# A nanobody against a GIN domain-containing protein

The target is a GIN domain-containing protein from Hyphomicrobiales.

Target sequence: MNIKGSGNSSATGIADAVNLSISGSGEARFEGLTAQSATVKIRGSGDAKVTAKVDADVSISGSGNVELSGHPAMRRAEIKGNGRIVQVP

Starting nanobody, numbered sequentially: QVQLVETGGGLVQPGGSLKLSCAASGSDISIQFSGWYRQAPGKQRELVATMLEDGSTYSEDSVKGRFTISRDNAKNTVYLQMNSLKPEDTAVYYCNALIRSRGTELYWGQGTQVTVSS

Modelled complex:
């Protein structure tokens, strides 16, 4: 899934993998989409909420935030800027 | 030049205990979140426990009640107390941590072997 500009997107269900890319200030509300693996890239100030059961790879350039549910194994994570990666209980 | 180094592994009998340490080196660093992982022979590396930024913790069901993650912020060190060890806990144990220094990046240690055998 690619989100550009300020668009909002949401999804629910079950997936093997989520590959999410946000450029700009868009929002992805994918916490209801239970994935095994998640890859999340944010460039700008967009936000993502995702659920991963197995593993996650997160990269943020800018001030965007990623909220991770499911207590995945964190394989890679990087923040260039003032963004945040937050794991939720 | 941030590094994570695990120590404390070894050979123990079933029912025994070990305490693993994961020390972060470097100046002016801050650990955001951290976790312990293990990889048994022929298996994928799996999460064991996580320490969140606010100090709350999560443990996988297979180790819940037996393993406790903790940390000492003054020493930039994360611990895994392992009690009631079983042969199926045999693995190389790795730590990782999201560390803010000049930038913010996830670092991994090189691992420490834990062997539970009679």
């Amino acid at each position: 899934m690619n989100i550009k500009g300020s668009g909002n997107s949401s999804a629910t269900g079950i997936a093997d993998a989520v590959n999410l890319s946000i450029s700009g200030s868009g929002e992805a509300r994918f916490e209801g989409l239970t994935a095994q693996s998640a890859t999340v890239k944010i460039r700008g100030s967009g936000d993502a909420k995702v659920t991963a059961k197995v593993d996650a790879d997160v990269s943020i350039s800018g001030s965007g935030n990623v909220e991770l549910s499911g207590h995945p194994a964190m394989r890679r994570a990087e923040i260039k800027g003032n963004g945040r990666i937050v794991q939720v209980p | 030049q941030v590094q994570l180094v695990e120590t404390g592994g070894g050979l123990v009998q079933p029912g025994g205990s070990l305490k693993l340490s994961c020390a972060a080196s470097g100046s002016d660093i801050s650990i955001q979140f951290s976790g312990w992982y293990r990889q048994a022979p022929g298996k994928q590396r799996e999460l064991v426990a996580t320490m969140l930024e606010d100090g709350s913790t999560y443990s996988e069901d297979s180790v819940k009640g037996r393993f406790t993650i903790s940390r000492d912020n003054a020493k930039n060190t994360v611990y895994l107390q392992m009690n009631s060890l079983k042969p199926e806990d045999t693995a190389v144990y790795y730590c990782n941590a999201l560390i803010r220094s000049r930038g913010t990046e996830l670092y991994w240690g090189q691992g420490t072997q834990v062997t539970v055998s009679s």

All structures and changes in binding here come from computation, not measurement.

## The CDR loops and neighbouring framework

With Q32F, L98F and G103P together, the nanobody's predicted grip is far looser than at the start. In CDR3, L98 rests against target A77 and G103 grazes target I79, while Q32 in CDR1 has no consistent partner. The mutant cannot be placed reliably on the target. Phenylalanine may crowd the space by A77, but the substitutions cannot be judged separately.

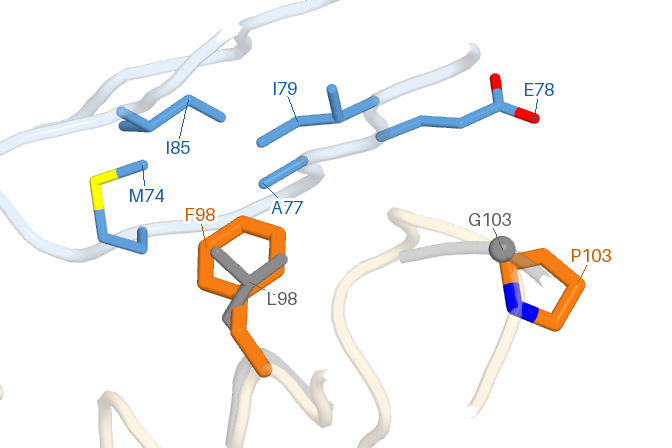
L98F and G103P, overlaid on the earlier pose near target M74, A77 and I79, with old side chains gray, new ones orange and target residues blue. Only one of the repeated predictions is pictured each time, with dashes for its possible hydrogen bonds; only those that persist from model to model count as bonds in the text.

The N96M mutant is predicted to fall far short of the starting design, still the current lead. N96, at the base of CDR3, hydrogen-bonds to the backbone of target M74. Methionine is longer and lacks the amide, and the model finds no convincing complex. Either size or polarity could be responsible.

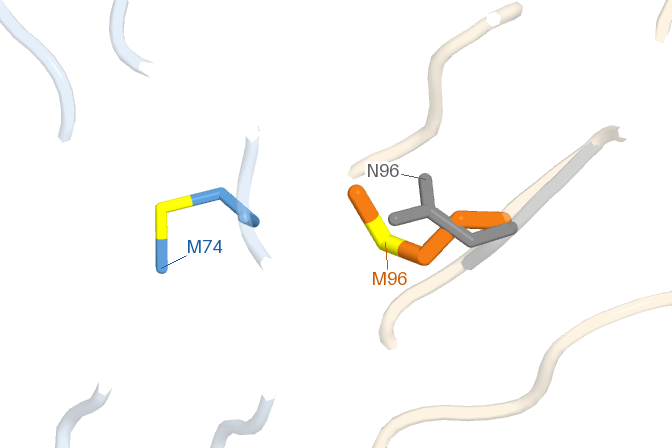
N96M, overlaid on the earlier pose beside target M74.

For T50N, computed binding drops sharply. T50 in CDR2 only brushes target Q87; asparagine brushes both Q87 and H71, while binder E53 loses its salt bridge to target R84. With so little direct contact, I suspect threonine helps set the shape of CDR2.

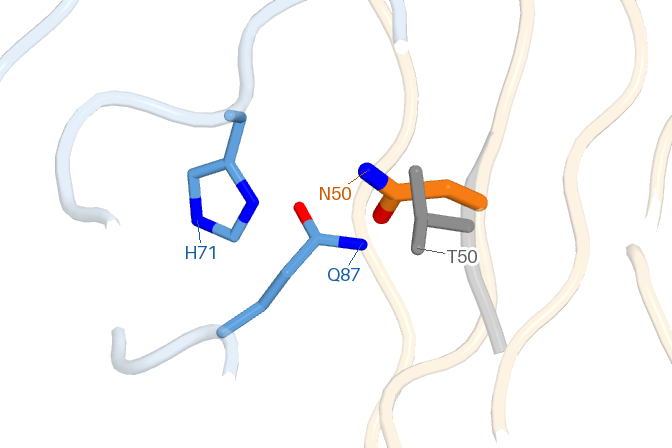
T50N with target H71 and Q87.

## CDR3 along the target strand

With E105Y, the binder is predicted to hold the target more firmly. This CDR3 glutamate barely reaches target A77 and E78, whereas tyrosine lies against E78. Removing an acid from beside another acid probably helps, and the ring may add useful surface. This mutant becomes the current lead.

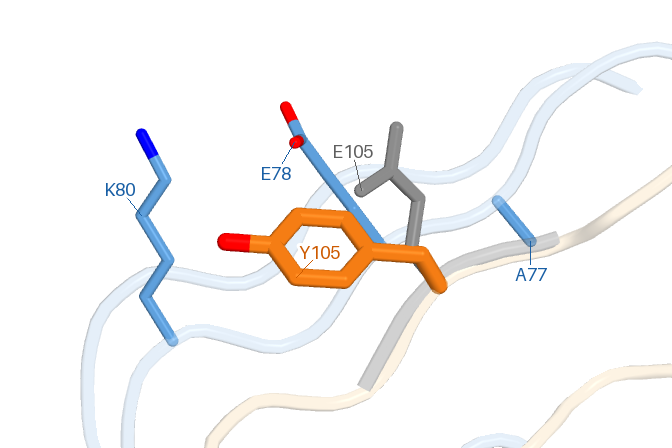
E105Y with target A77, E78 and K80.

Relative to that lead, the combination of E53D, N96A and T104M is expected to bind far worse. Each original residue has a polar contact with the target: E53 with R84, N96 with the M74 backbone, and T104, through its main chain, with I79, which it also leans against. Aspartate shortens the reach, alanine removes the amide, and methionine gives up a strand-favoring branched side chain. No dependable complex emerges to tell these effects apart.

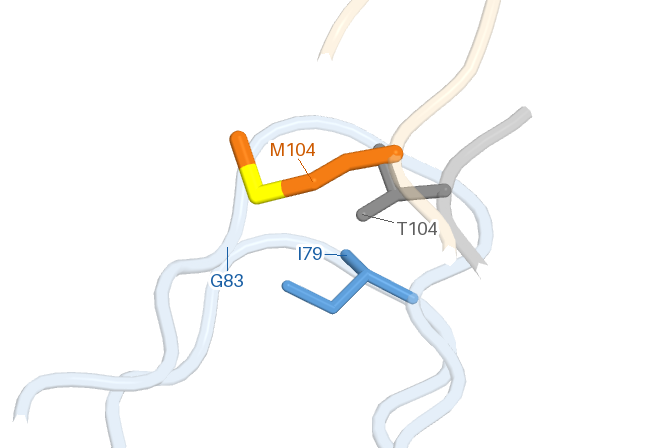
T104M with target I79 and G83.

The L106W mutant's modelled grip is far weaker. L106 in CDR3 lies across target M74, R75, R76 and A77 and pairs its backbone with A77, as neighbouring β-strands do. With tryptophan, the binder's position becomes uncertain. The indole is probably too bulky for a side chain held so close to the target.

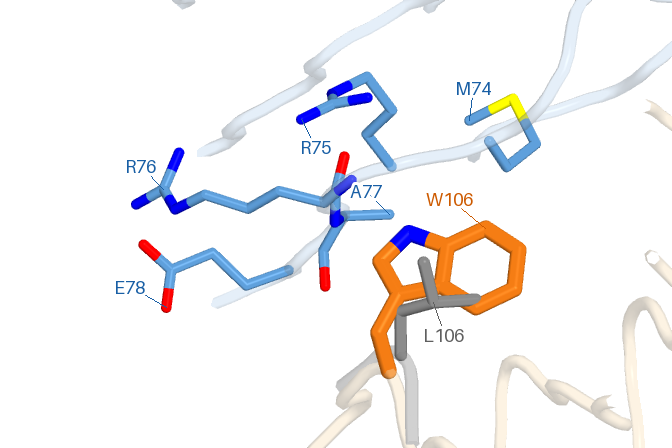
L106W, overlaid on the earlier pose along target M74 to E78.

## The surface around target H71, M74 and Q87

The mutant carrying F33Y, Y58D and L98G is predicted to underperform the current lead by a wide margin. In the lead, F33 in CDR1 covers target M74 and I85, L98 meets target A77 and I85, and Y58 in CDR2 sits against target H71. The substitutions add a hydroxyl at a greasy patch, delete the leucine side chain and trade a ring for a charge. Any could explain why no clear binding mode remains.

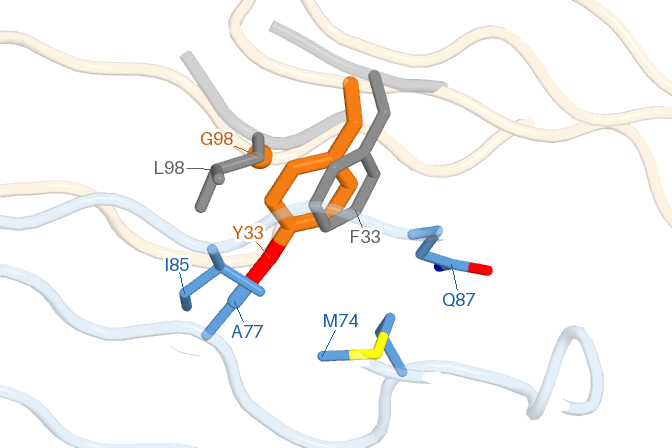
F33Y and L98G with target M74, A77, I85 and Q87.

With F33Y, T50V and Y58D, predicted binding also falls steeply. L98 is intact this time, and valine keeps threonine's shape near target Q87 while dropping its hydroxyl, yet the complex is again undefined. Suspicion falls on the shared F33Y and Y58D, though T50V is not cleared.

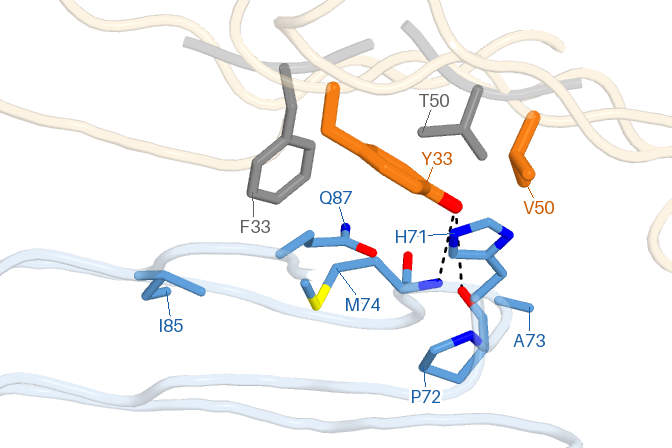
F33Y and T50V with target H71, M74, I85 and Q87.

With E53S, Y58F and Y105K, the binder holds on more firmly in the model. Position 53 gives up its salt bridge to target R84; serine instead settles against target V86 and hydrogen-bonds to the Q87 backbone, including a main-chain pairing. Binder L52 picks up target H71 and P89, and F58 keeps the H71 contact. K105 only skims target A77 and E78, though its charge suits that neighbourhood. Closer seating of CDR2 is a plausible explanation, but the credit is shared, and all three substitutions enter the current lead.

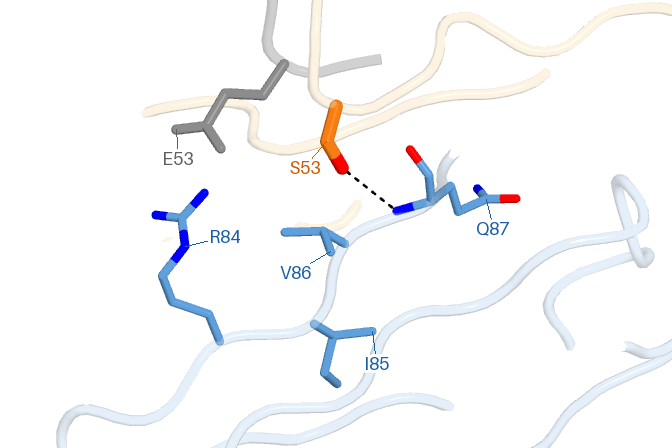
E53S with target R84, I85, V86 and Q87.

Against this lead, a mutant with T50Y, R100H and G103A probably binds far worse. Y50 gains a hydrogen bond and close contact with target Q87, but binder S53 loses its main-chain pairing with that residue. In CDR3, H100 loses arginine's faint contact with target G81 and G83, and A103 still just grazes target I79. The tyrosine may push CDR2 off the strand, so that a new contact costs a more useful one.

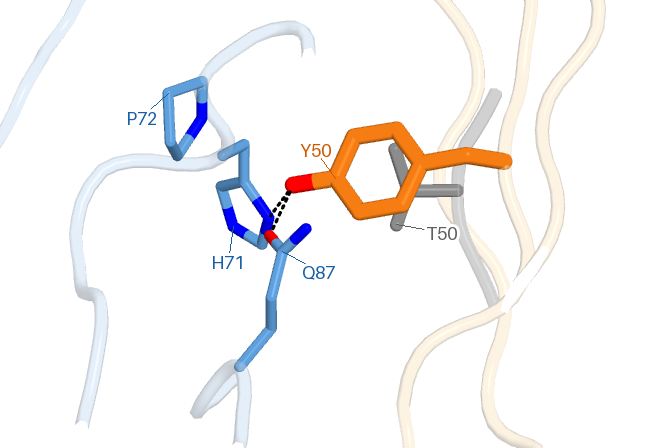
T50Y with target H71, P72 and Q87.

## Binder position 106

The L106M mutant's predicted grip is looser than the current lead's. Methionine keeps the backbone pairing with target A77 and still meets M74, R76 and A77, but no longer R75. A flexible, unbranched chain may fill this site less snugly than leucine.

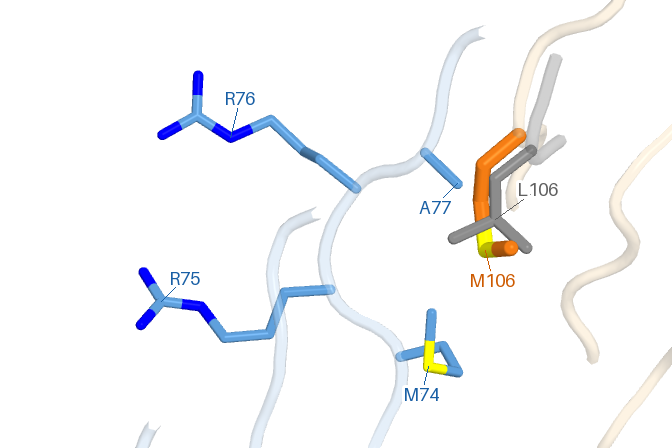
L106M with target M74, R75, R76 and A77.

L106I likewise underperforms the current lead in the prediction. It retains the same contacts as methionine and also misses target R75. Binder K105 moves against target E78, while binder L98 comes away from target A77. Isoleucine matches leucine in size but branches nearer the backbone, so the preference seems to be one of shape.

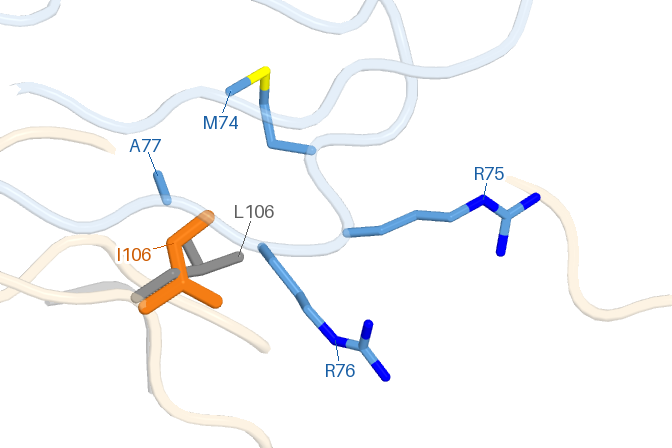
L106I with target M74, R75, R76 and A77.

## The CDR1 and CDR2 face

With F33W, F58V and G103P, computed binding goes up. F33 touches target M74, I85 and Q87; tryptophan covers M74, A77 and Q87 and hydrogen-bonds to the I85 backbone, which phenylalanine's side chain cannot do. V58 stays against target H71, which loses binder L52 but gains T50 and a hydrogen bond from framework E60. Framework L47 meets target A73, and P103 has no lasting contact.

The N96 bond to target M74 and the L106 contact with target R75 both disappear, so neither seems essential, and G103P is evidently tolerable in this setting. Tryptophan is the tempting explanation for the gain, but it is not isolated. All three substitutions carry forward into the current lead.

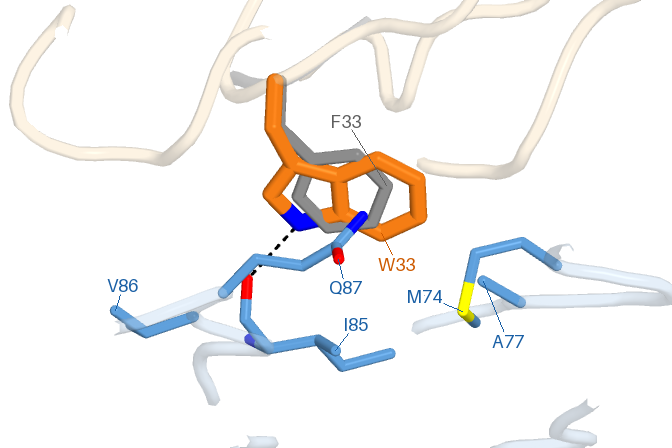
F33W with target M74, A77, I85, V86 and Q87.

With S56R, the binder is predicted to hold the target about as firmly as before. The CDR2 serine hardly reaches target P89; arginine lies against it, and binder L52 adds target V88. Extra contact at the target's C-terminal edge seems worth little, and the lead keeps serine.

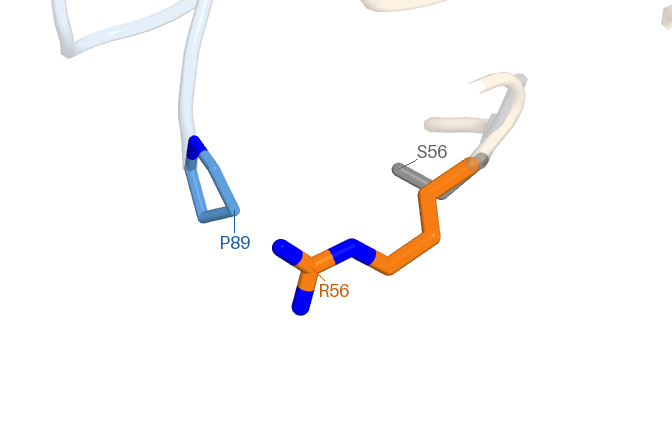
S56R beside target P89.

Compared with the current lead, L52Y with S53D and K105E is expected to bind far worse. Y52 keeps leucine's contacts with target Q87 and P89, adds V88 and hydrogen-bonds to H71, but binder T50 and E60 lose that histidine. D53 abandons target V86 and the Q87 backbone, barely reaching R84. In CDR3, R100 loses the hydrogen bond it makes in the lead to the target G83 backbone, and E105 replaces a lysine lying against target E78 with a like charge. Lost backbone bonds and repulsion probably outweigh the tyrosine's additions.

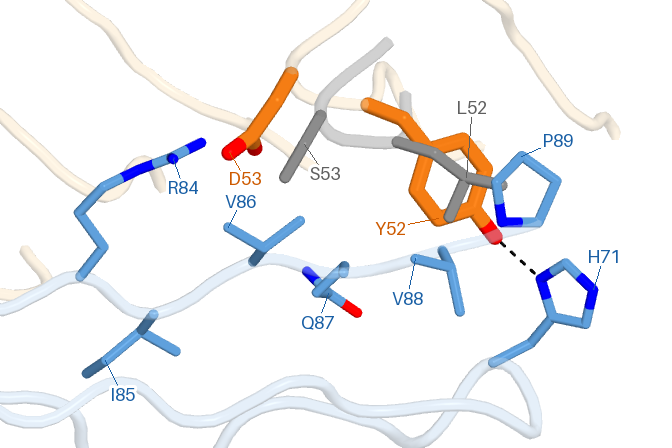
L52Y and S53D with target H71 and R84 to P89.

The mutant with W33T, T50Y and K105M has a far weaker predicted grip. Threonine cannot span the surface tryptophan covers, tyrosine adds bulk by target H71, and methionine removes the positive charge beside target E78. The model gives no trustworthy arrangement, so these remain candidate causes.

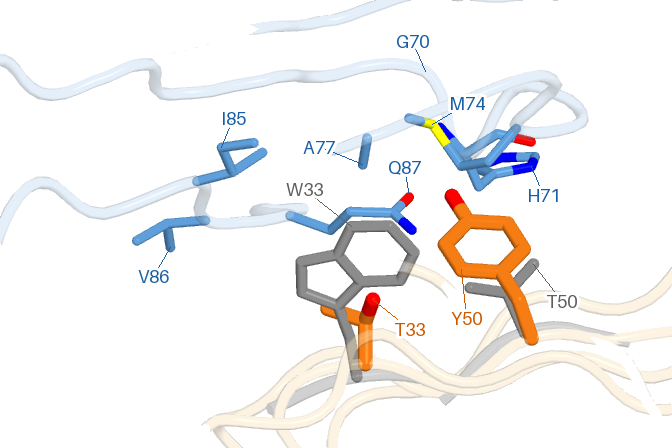
W33T and T50Y, overlaid on the earlier pose near target H71, M74, I85 and Q87.

Together, W33L, V58M and L106V are predicted to fall well behind the current lead. L33 touches target M74, I85 and Q87 but loses A77 and the bond to the I85 backbone. M58 and V106 keep their predecessors' partners. Binder L52 returns to target H71, N96 to M74 and L98 to I85, while L47 leaves A73 and T50 and E60 leave H71. Much of the rearrangement that accompanied tryptophan is undone, although valine may also fit poorly at 106.

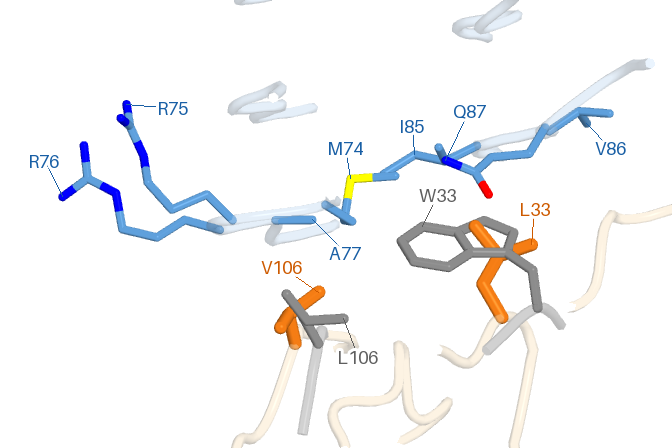
L106V and W33L with target M74 to A77 and I85 to Q87.

For W33K alone, predicted binding plunges. Lysine puts a flexible, charged chain where the indole covers target M74 and A77 and bonds to the I85 backbone, and the binder no longer settles into a credible position. The site appears to want a broad, largely nonpolar side chain.

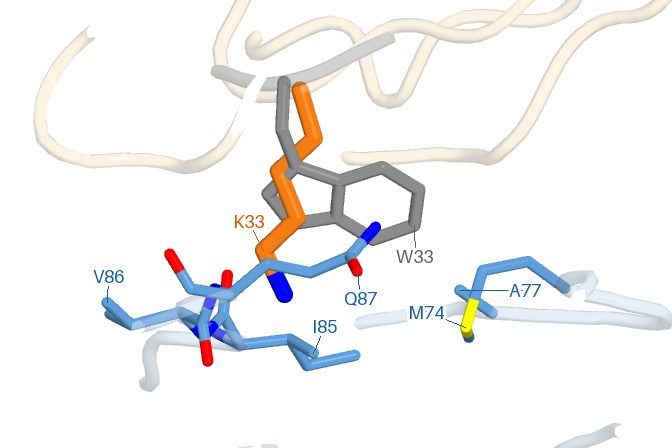
W33K, overlaid on the earlier pose near target M74, A77, I85 and Q87.

With W33M, S53Y and R100D, the modelled hold is much less firm. M33 retains target M74 and Q87 but loses A77 and I85. Y53 keeps the main-chain pairing with target Q87 and lies against R84 and V86, but loses serine's additional bond. D100 lets go of target G83, and binder T50 and E60 leave target H71. Binder N96 bonds to target M74, W108 bonds to R75 and P103 touches K80, apparently without making up for the losses.

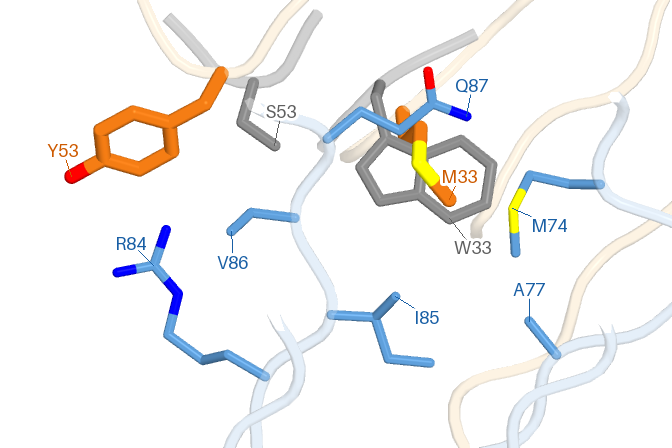
W33M and S53Y with target M74, A77 and R84 to Q87.

## What the target wants from a binder

The best design overall carries F33W, E53S, Y58V, G103P and E105K. It is predicted to bind far better than the start, through a confidently modelled interface.

Final sequence: QVQLVETGGGLVQPGGSLKLSCAASGSDISIQWSGWYRQAPGKQRELVATMLSDGSTVSEDSVKGRFTISRDNAKNTVYLQMNSLKPEDTAVYYCNALIRSRPTKLYWGQGTQVTVSS

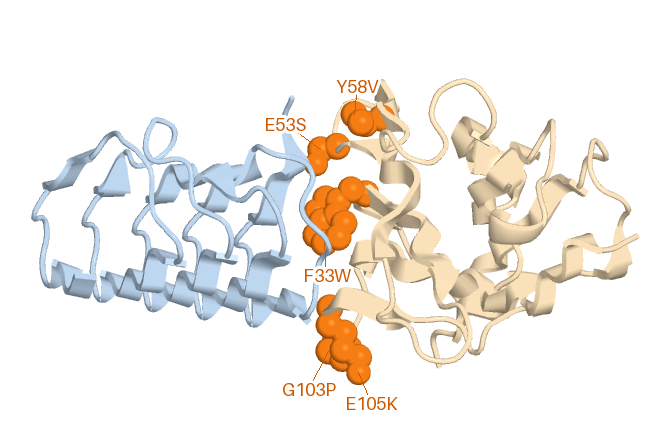
The final complex, with the target pale blue, the binder pale orange and side chains that differ from the start as orange spheres.

The predictions favor a binder that hydrogen-bonds to the target's backbone and covers the nonpolar patch around M74. In CDR3, T104 and L106 pair with target I79 and A77, and R100 reaches the G83 backbone. Leucine is preferred at 106, where even methionine and isoleucine are predicted to weaken binding. Position 105, beside target E78, does well with tyrosine or lysine.

At binder position 33, the predictions favor tryptophan, which offers both a broad face and a hydrogen-bond donor for target I85. In CDR2, the favored designs have a small serine at 53 against the target Q87 backbone, leucine at 52 and threonine at 50. Position 58 accepts an aromatic ring or valine against target H71. The framework contributes too, with E60 at H71, Y37 and L47 at target A73, and Y37 bonded to the M74 backbone.

The changes to avoid are lysine at 33, bulk at 106, an acid at 105, and replacing T50 or N96. Smaller side chains at 33 and aspartate at 53 or 58 are also suspect, though they appear only in combinations. Added contacts alone are a poor guide, especially when they come at the cost of the backbone pairing with target Q87.